# Mutation trials on a minibinder against a methyltransferase DNA binding domain protein

The target was a methylated-DNA-[protein]-cysteine S-methyltransferase DNA binding domain-containing protein.

Target sequence: MKFSEAVYEIVKRIPKGRVSTYSEVAKAIGKPKAFRAVGQVLKRNKNPDVPCHRVVMSSGCLGGFKGRKSSREKEILLKGEGISIRDGRVDLKKYGFRFSKNKKIKEINSRRL

Starting binder sequence: MELTLKEKKEIIEKFVEKLYELAKKYNGELYAVPLAPNEYDVKLIFKEEDFDKVIDEVVALQDEYDVTSDDGPPRLEKVNGYYHKYTTFSV

Backbone model:
Amino acid sequence: MKFSEAVYEIVKRIPKGRVSTYSEVAKAIGKPKAFRAVGQVLKRNKNPDVPCHRVVMSSGCLGGFKGRKSSREKEILLKGEGISIRDGRVDLKKYGFRFSKNKKIKEINSRRL
Amino acid sequence: MELTLKEKKEIIEKFVEKLYELAKKYNGELYAVPLAPNEYDVKLIFKEEDFDKVIDEVVALQDEYDVTSDDGPPRLEKVNGYYHKYTTFSV
């Protein structure tokens, strides 16, 4: 499987209203040191079913090119999903999604969208 | 076993040499600047059509040499049908 295809498949698992990070995506696909390549693959994505806006920096920063490029579209999309953004950051403790704990939804937790 | 700074330097330099070979393989270019003995700022230039092949090979080299890339926004530009892929690599 191509790296880009693995990235797209993992990112599709991030539910609406939650986020992950470039490093968590890289870890989930078995390439834990390839953080930058994840971001570069997602920048090329043209498939609207892949929620690229749900991937942020490990600091919670939405990111931008060299820190000066606006992330307005990403911010609008995240806010529209009910995610609070403060000073350009998402609270990863509140909104972070962990792939390793979502292999199969147990009966009790299946209602916790 | 912990790696010395000298060992890290040898690893990252071999990795950068392989990136140079990869760039030539795809008729592209590599610009690499050391930031520290174990860390390089790299720009890799290659044709848009080769993106998936280049990414697969770069990620495979990272795996082989146990090299980490930096975290952050995509840092990928497209100029006249060529990608400019910016990455800081470290051991």

All structures and effects on binding were computed predictions, and none was tested by experiment.

Trial 1. P73E+S90F scored about level with the starting design, which remained the reference. In the binder's loop, Pro73 had rested against target Met57 and Gly63. Glu73 gave up Met57 but hydrogen-bonded to the backbone of target Gly64, possibly an even trade. Binder position 90, on strand 4, made no lasting contact with the target as either residue.

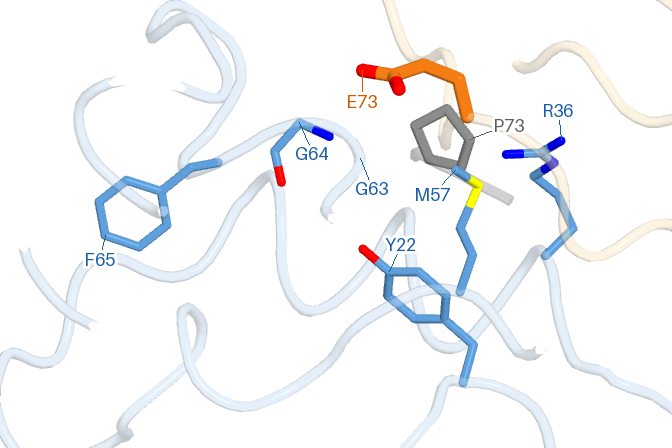
P73E, with the old side chain in gray, the new one in orange, and target residues including Arg36, Met57, Gly63 and Gly64 in blue. Throughout, dashed lines are the polar contacts of just the one model drawn; some don't hold up in repeat predictions, and the text doesn't count them.

Trial 2. K85M raised the predicted affinity and became the reference. On binder strand 4, Lys85 had both touched and hydrogen-bonded to target Gln40, whereas Met85 kept only the packing. Binder Ile55 also gained contact with target Ala37, while binder Leu76 lost target Gln40. A flexible, uncharged side chain may have covered Gln40 without the cost of partly burying a charge.

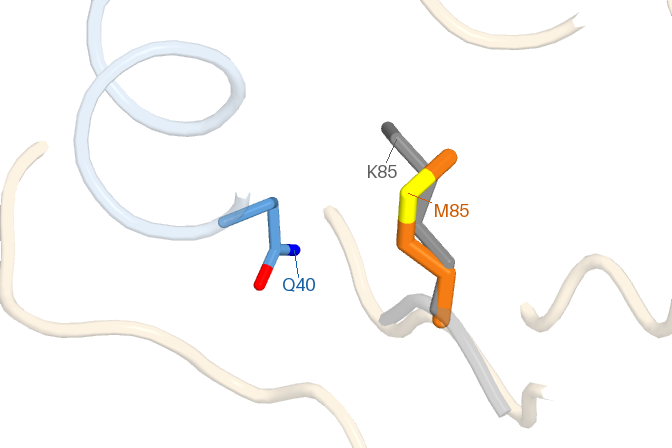
K85M beside target Gln40.

Trial 3. D56F scored far below the reference and was dropped. Asp56, on binder helix 2, had hydrogen-bonded to the backbone of target Phe3, and the mutant could not be placed reliably on the target. A phenyl ring cannot replace a carboxylate in such a bond, so the lost anchor, the added bulk or both were plausible causes.

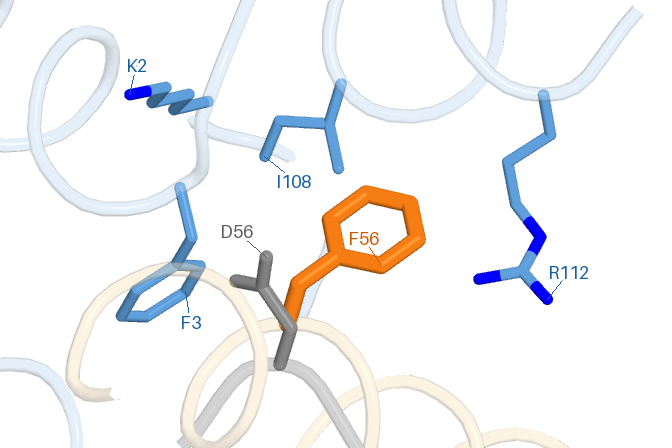
D56F with target Lys2, Phe3, Ile108 and Arg112.

Trial 4. With D63S+M85L, predicted affinity was much lower, and the reference stood. Binder Asp63, on helix 2, had formed a salt bridge with target Lys31, and binder Met85 had lain against target Gln40. No dependable model of the new complex emerged. Serine removed a charge and leucine introduced a branch, but their effects could not be separated.

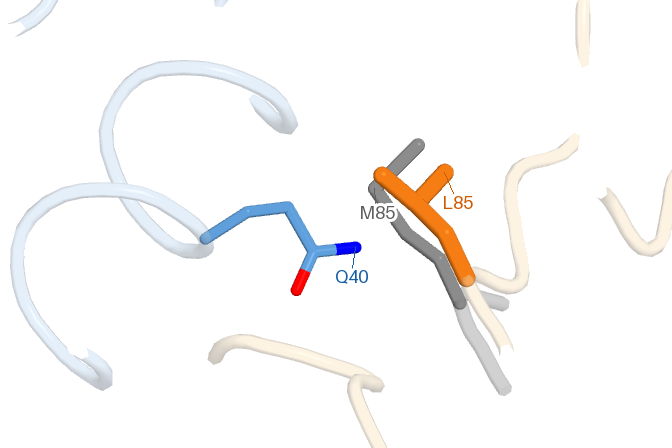
M85L next to target Gln40.

Trial 5. I55Q+S69A was expected to hurt binding greatly and was not kept. Ile55, on binder helix 2, had packed against target Phe3 and Ala37, while Ser69 in the binder loop had hydrogen-bonded to the backbone of target Lys33, Phe35 and Arg36. The mutant's binding position was uncertain. Either making a hydrophobic contact polar or removing the serine hydroxyl could have been responsible.

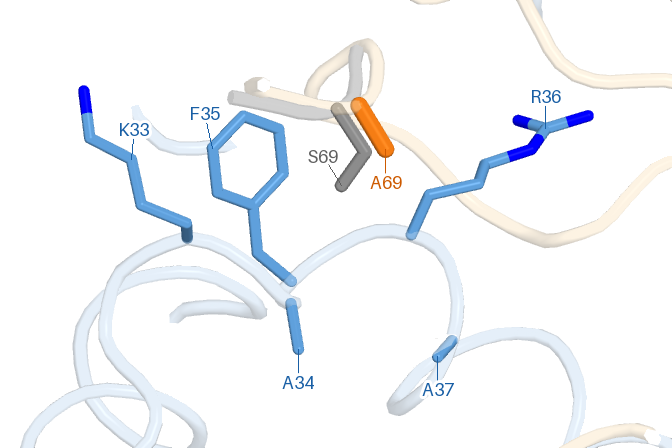
S69A alongside the target stretch from Lys33 to Ala37.

Trial 6. D71N+M85L fell far below the reference and was discarded. Binder loop residue Asp71 had touched target Phe35 and hydrogen-bonded to both the side chain and backbone of target Ser58. Asparagine is similar in size but replaces an acceptor oxygen with a donor group, which may have disturbed that arrangement. There was no trustworthy pose to check, however, and M85L, shared with trial 4, was equally suspect.

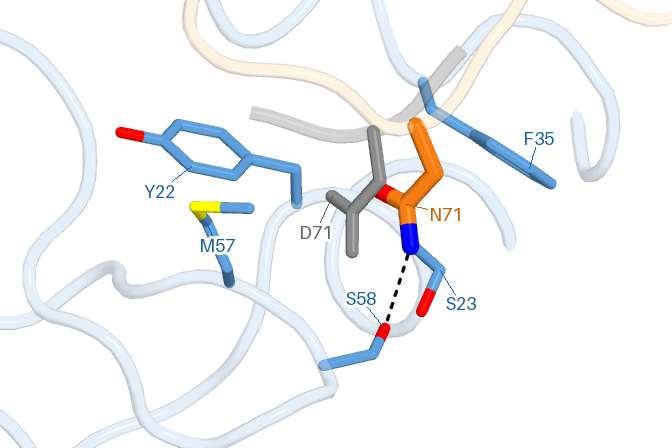
D71N among target Tyr22, Ser23, Phe35, Met57 and Ser58.

Trial 7. Y83W+Y86Q left predicted affinity essentially unchanged, so the reference was retained. On binder strand 4, Trp83 still lay against target Arg44 but lacked the tyrosine's hydrogen bond to it. Binder Gln86 preserved a main-chain bond to target Gln40, which requires no particular side chain. Changes elsewhere may have balanced out, as binder Leu76, for example, left target Arg44 and engaged target Gln40 and Lys43.

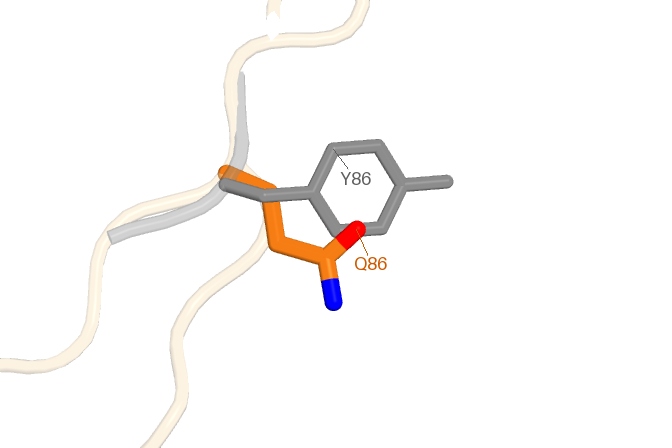
Y86Q, with no target residue near enough to be drawn.

Trial 8. D71T+M85E scored below the reference and was set aside. In the binder loop, Thr71 maintained the contacts with target Phe35 and Arg36 but lost the aspartate's hydrogen bonds to target Ser58. Binder Glu85 still touched target Gln40, though it returned a charge to that position. Both changes were plausible costs, and neither was tested alone.

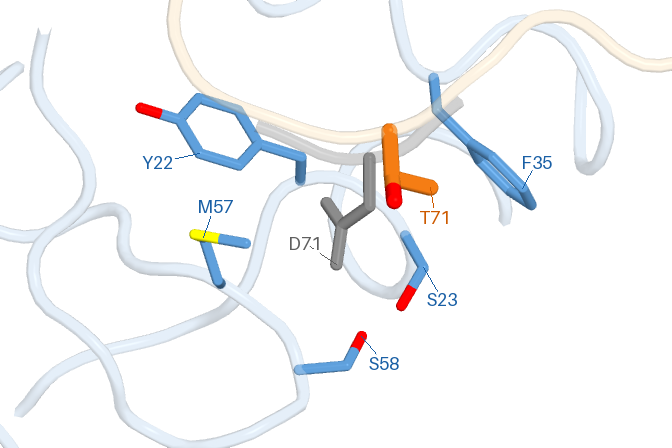
D71T near target Phe35, Met57 and Ser58.

Trial 9. Predicted affinity was lower for D70L+P73Q, and neither loop mutation was kept. Binder Leu70 could still bond to target Arg36 through its main chain, but the aspartate's salt bridge was gone. Binder Gln73 stayed against target Gly63 and Gly64 while losing the proline's contacts with target Tyr22, Met57 and Arg36. A looser hold on that arginine probably contributed.

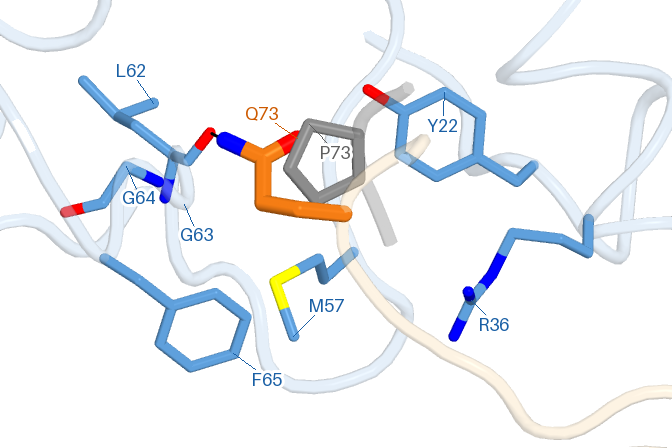
P73Q with target residues including Tyr22, Arg36, Met57, Gly63 and Gly64.

Trial 10. T68N+G72S was expected to hurt, leaving the reference in place. In the binder loop, Asn68 retained the threonine's contact with target Lys33 but not with target Phe35. Binder Gly72 had only grazed the target, and Ser72 added hydrogen bonds to target Arg36. However, binder Asp70 and Asp71 lost main-chain bonds to the same arginine, suggesting that the new bonds came at the expense of existing ones.

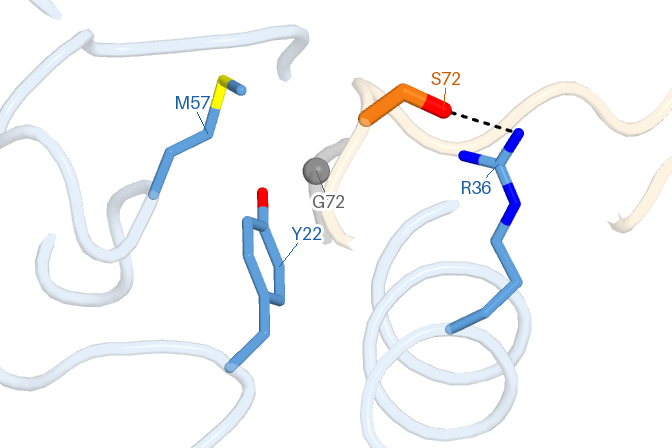
G72S with target Tyr22, Arg36 and Met57.

Trial 11. L30A+Y86T scored above the reference and was carried forward with K85M. Binder position 30, on strand 1, had no persistent target contact before or after. On binder strand 4, Thr86 made the same main-chain bond to target Gln40 as the tyrosine had, and binder Leu76 regained its packing against that glutamine. The contacts did little to explain the gain. Threonine's preference for strands may have helped, but neither mutation was isolated.

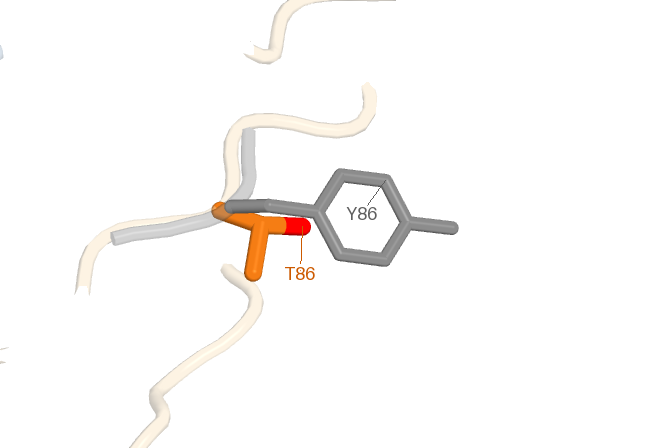
Y86T, with no target residue within drawing distance.

Trial 12. D63N+D66L lowered the predicted affinity and was rejected. Binder Asp63 on helix 2 and Asp66 in the following loop had formed salt bridges with target Lys31 and Lys33, respectively. Asn63 made no stable contact, and Leu66 merely leaned on Lys33. These target lysines appeared to favor acidic partners, a reading also consistent with trial 4.

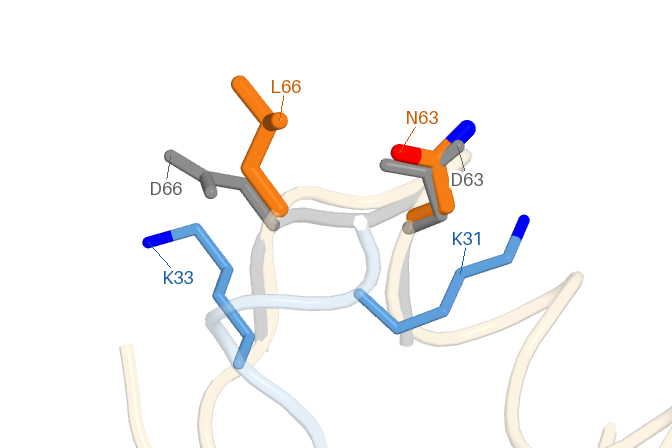
D63N+D66L with target Lys31 and Lys33.

Trial 13. Q62W+T68W was expected to hurt severely and was not adopted. Gln62, on binder helix 2, had hydrogen-bonded to the backbone of target Lys33, and binder loop residue Thr68 had touched the same lysine. Modeling gave no reliable bound arrangement. The indole rings may have been too large for this closely fitted patch.

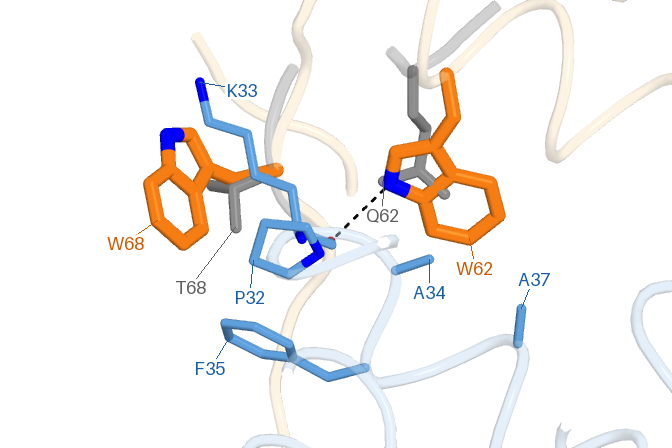
Q62W+T68W near target Pro32, Lys33, Ala34, Phe35 and Ala37.

Trial 14. Q62V+S69Q scored far below the reference, which stayed as it was. Binder Val62 touched target Lys33 but could not supply the glutamine's hydrogen bond. Binder Gln69 still bonded to the target backbone, now reaching Ala37, while binder Asp71 lost bonds to target Arg36 and the backbone of target Ser58. The longer side chain at 69 may have displaced the loop, although the loss at 62 could also have mattered.

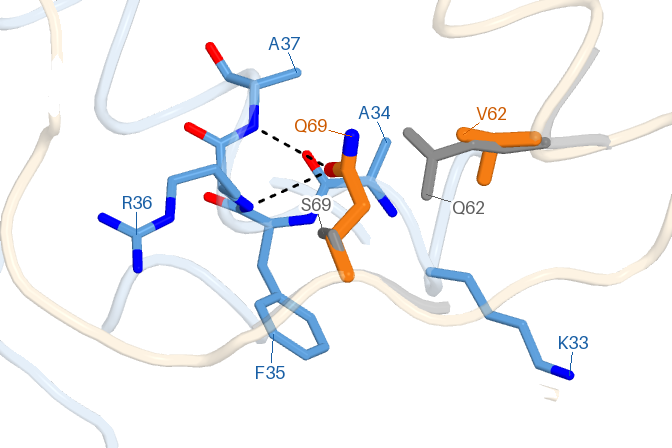
Q62V+S69Q beside target residues Lys33 through Ala37.

Trial 15. P73E alone gave a lower predicted affinity than the reference and was dropped. As in trial 1, binder Glu73 exchanged contact with target Met57 for a bond to the backbone of target Gly64. This time binder Asp71 also lost its main-chain bond to target Arg36, and binder Leu76 lost target Arg44. The earlier neutral result included S90F and preceded the retained mutations, so the effect may have depended on the surrounding sequence.

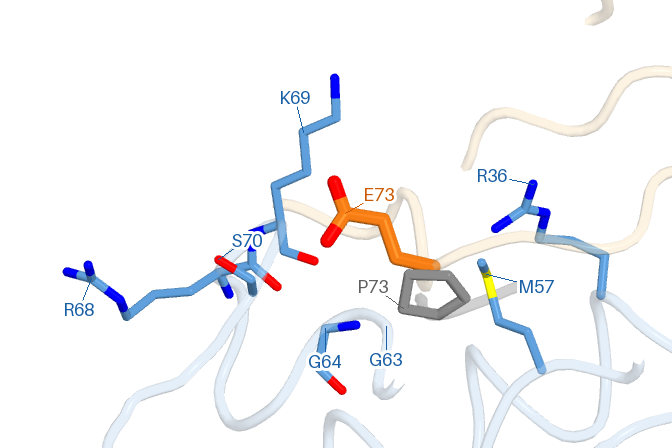
P73E with target residues including Arg36, Met57, Gly63 and Gly64.

Trial 16. E39K+P74G was expected to help and became the reference. Binder position 39, on strand 2, had no regular target contact in either form. In the binder loop, Pro74 had packed against target Gly39 and Lys43, whereas Gly74 hydrogen-bonded to Lys43 through its main chain. Binder Pro73 exchanged target Arg36 and Met57 for target Tyr22 and Lys43, and binder Thr86 gained a main-chain bond to Arg36. Glycine's flexibility may have let the loop settle differently, but a contribution from E39K could not be excluded.

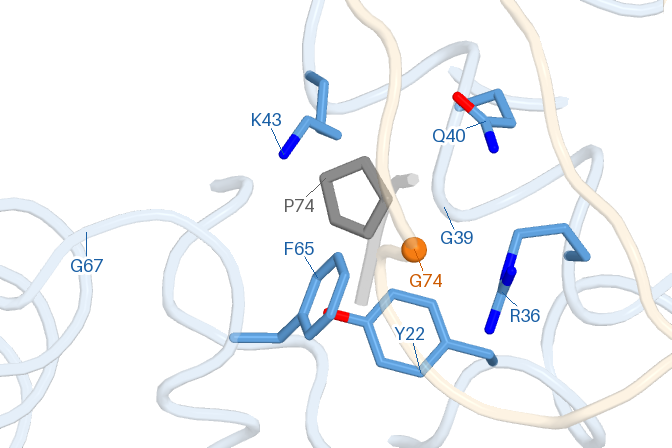
P74G among target residues including Tyr22, Arg36, Gly39, Gln40 and Lys43.

The best design overall came from trial 16 and carried L30A+E39K+P74G+K85M+Y86T. It scored far above the starting design, and its interface was predicted with confidence.

Final binder sequence: MELTLKEKKEIIEKFVEKLYELAKKYNGEAYAVPLAPNKYDVKLIFKEEDFDKVIDEVVALQDEYDVTSDDGPGRLEKVNGYYHMTTTFSV

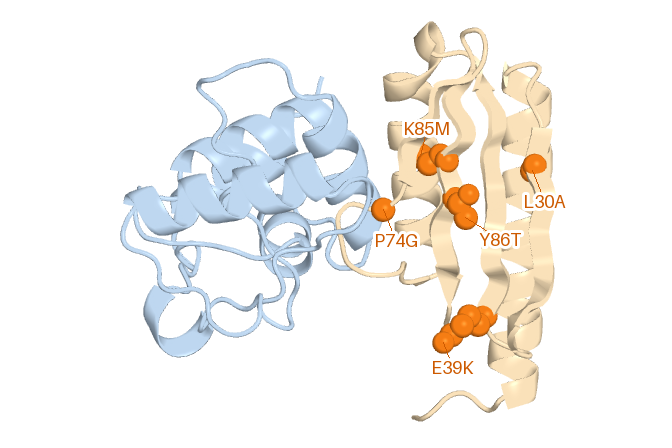
The final complex, with the target in pale blue, the binder in pale orange and the side chains that differ from the start as orange spheres.

The predictions favored a binder that met this target's basic residues with acids: binder Asp63 for target Lys31, Asp66 for Lys33, and Asp70 for Arg36. They also favored polar side chains able to bond to the target backbone, namely binder Asp56 at target Phe3, Gln62 at Lys33, a small Ser69 at Lys33, Phe35 and Arg36, and Asp71 at Ser58. Of these positions, only 56 was mutated alone. Binder Phe51, Ile55 and Val59 supplied hydrophobic packing around target Phe3 and Val41, and binder Asp52 paired with target Lys2 and Arg44, although positions 51, 52 and 59 were never varied.

At target Gln40, the models preferred a flexible, uncharged methionine at binder position 85, the only gain traced to a single mutation. They also favored binder Pro73 followed by Gly74, and threonine at 86, with the caveat that Gly74 and Thr86 each arrived with a second mutation. The changes to avoid, on these predictions, were removing the interface acids, placing large aromatic rings at binder positions 56, 62 or 68, and adding loop hydrogen bonds at the cost of those already holding target Arg36.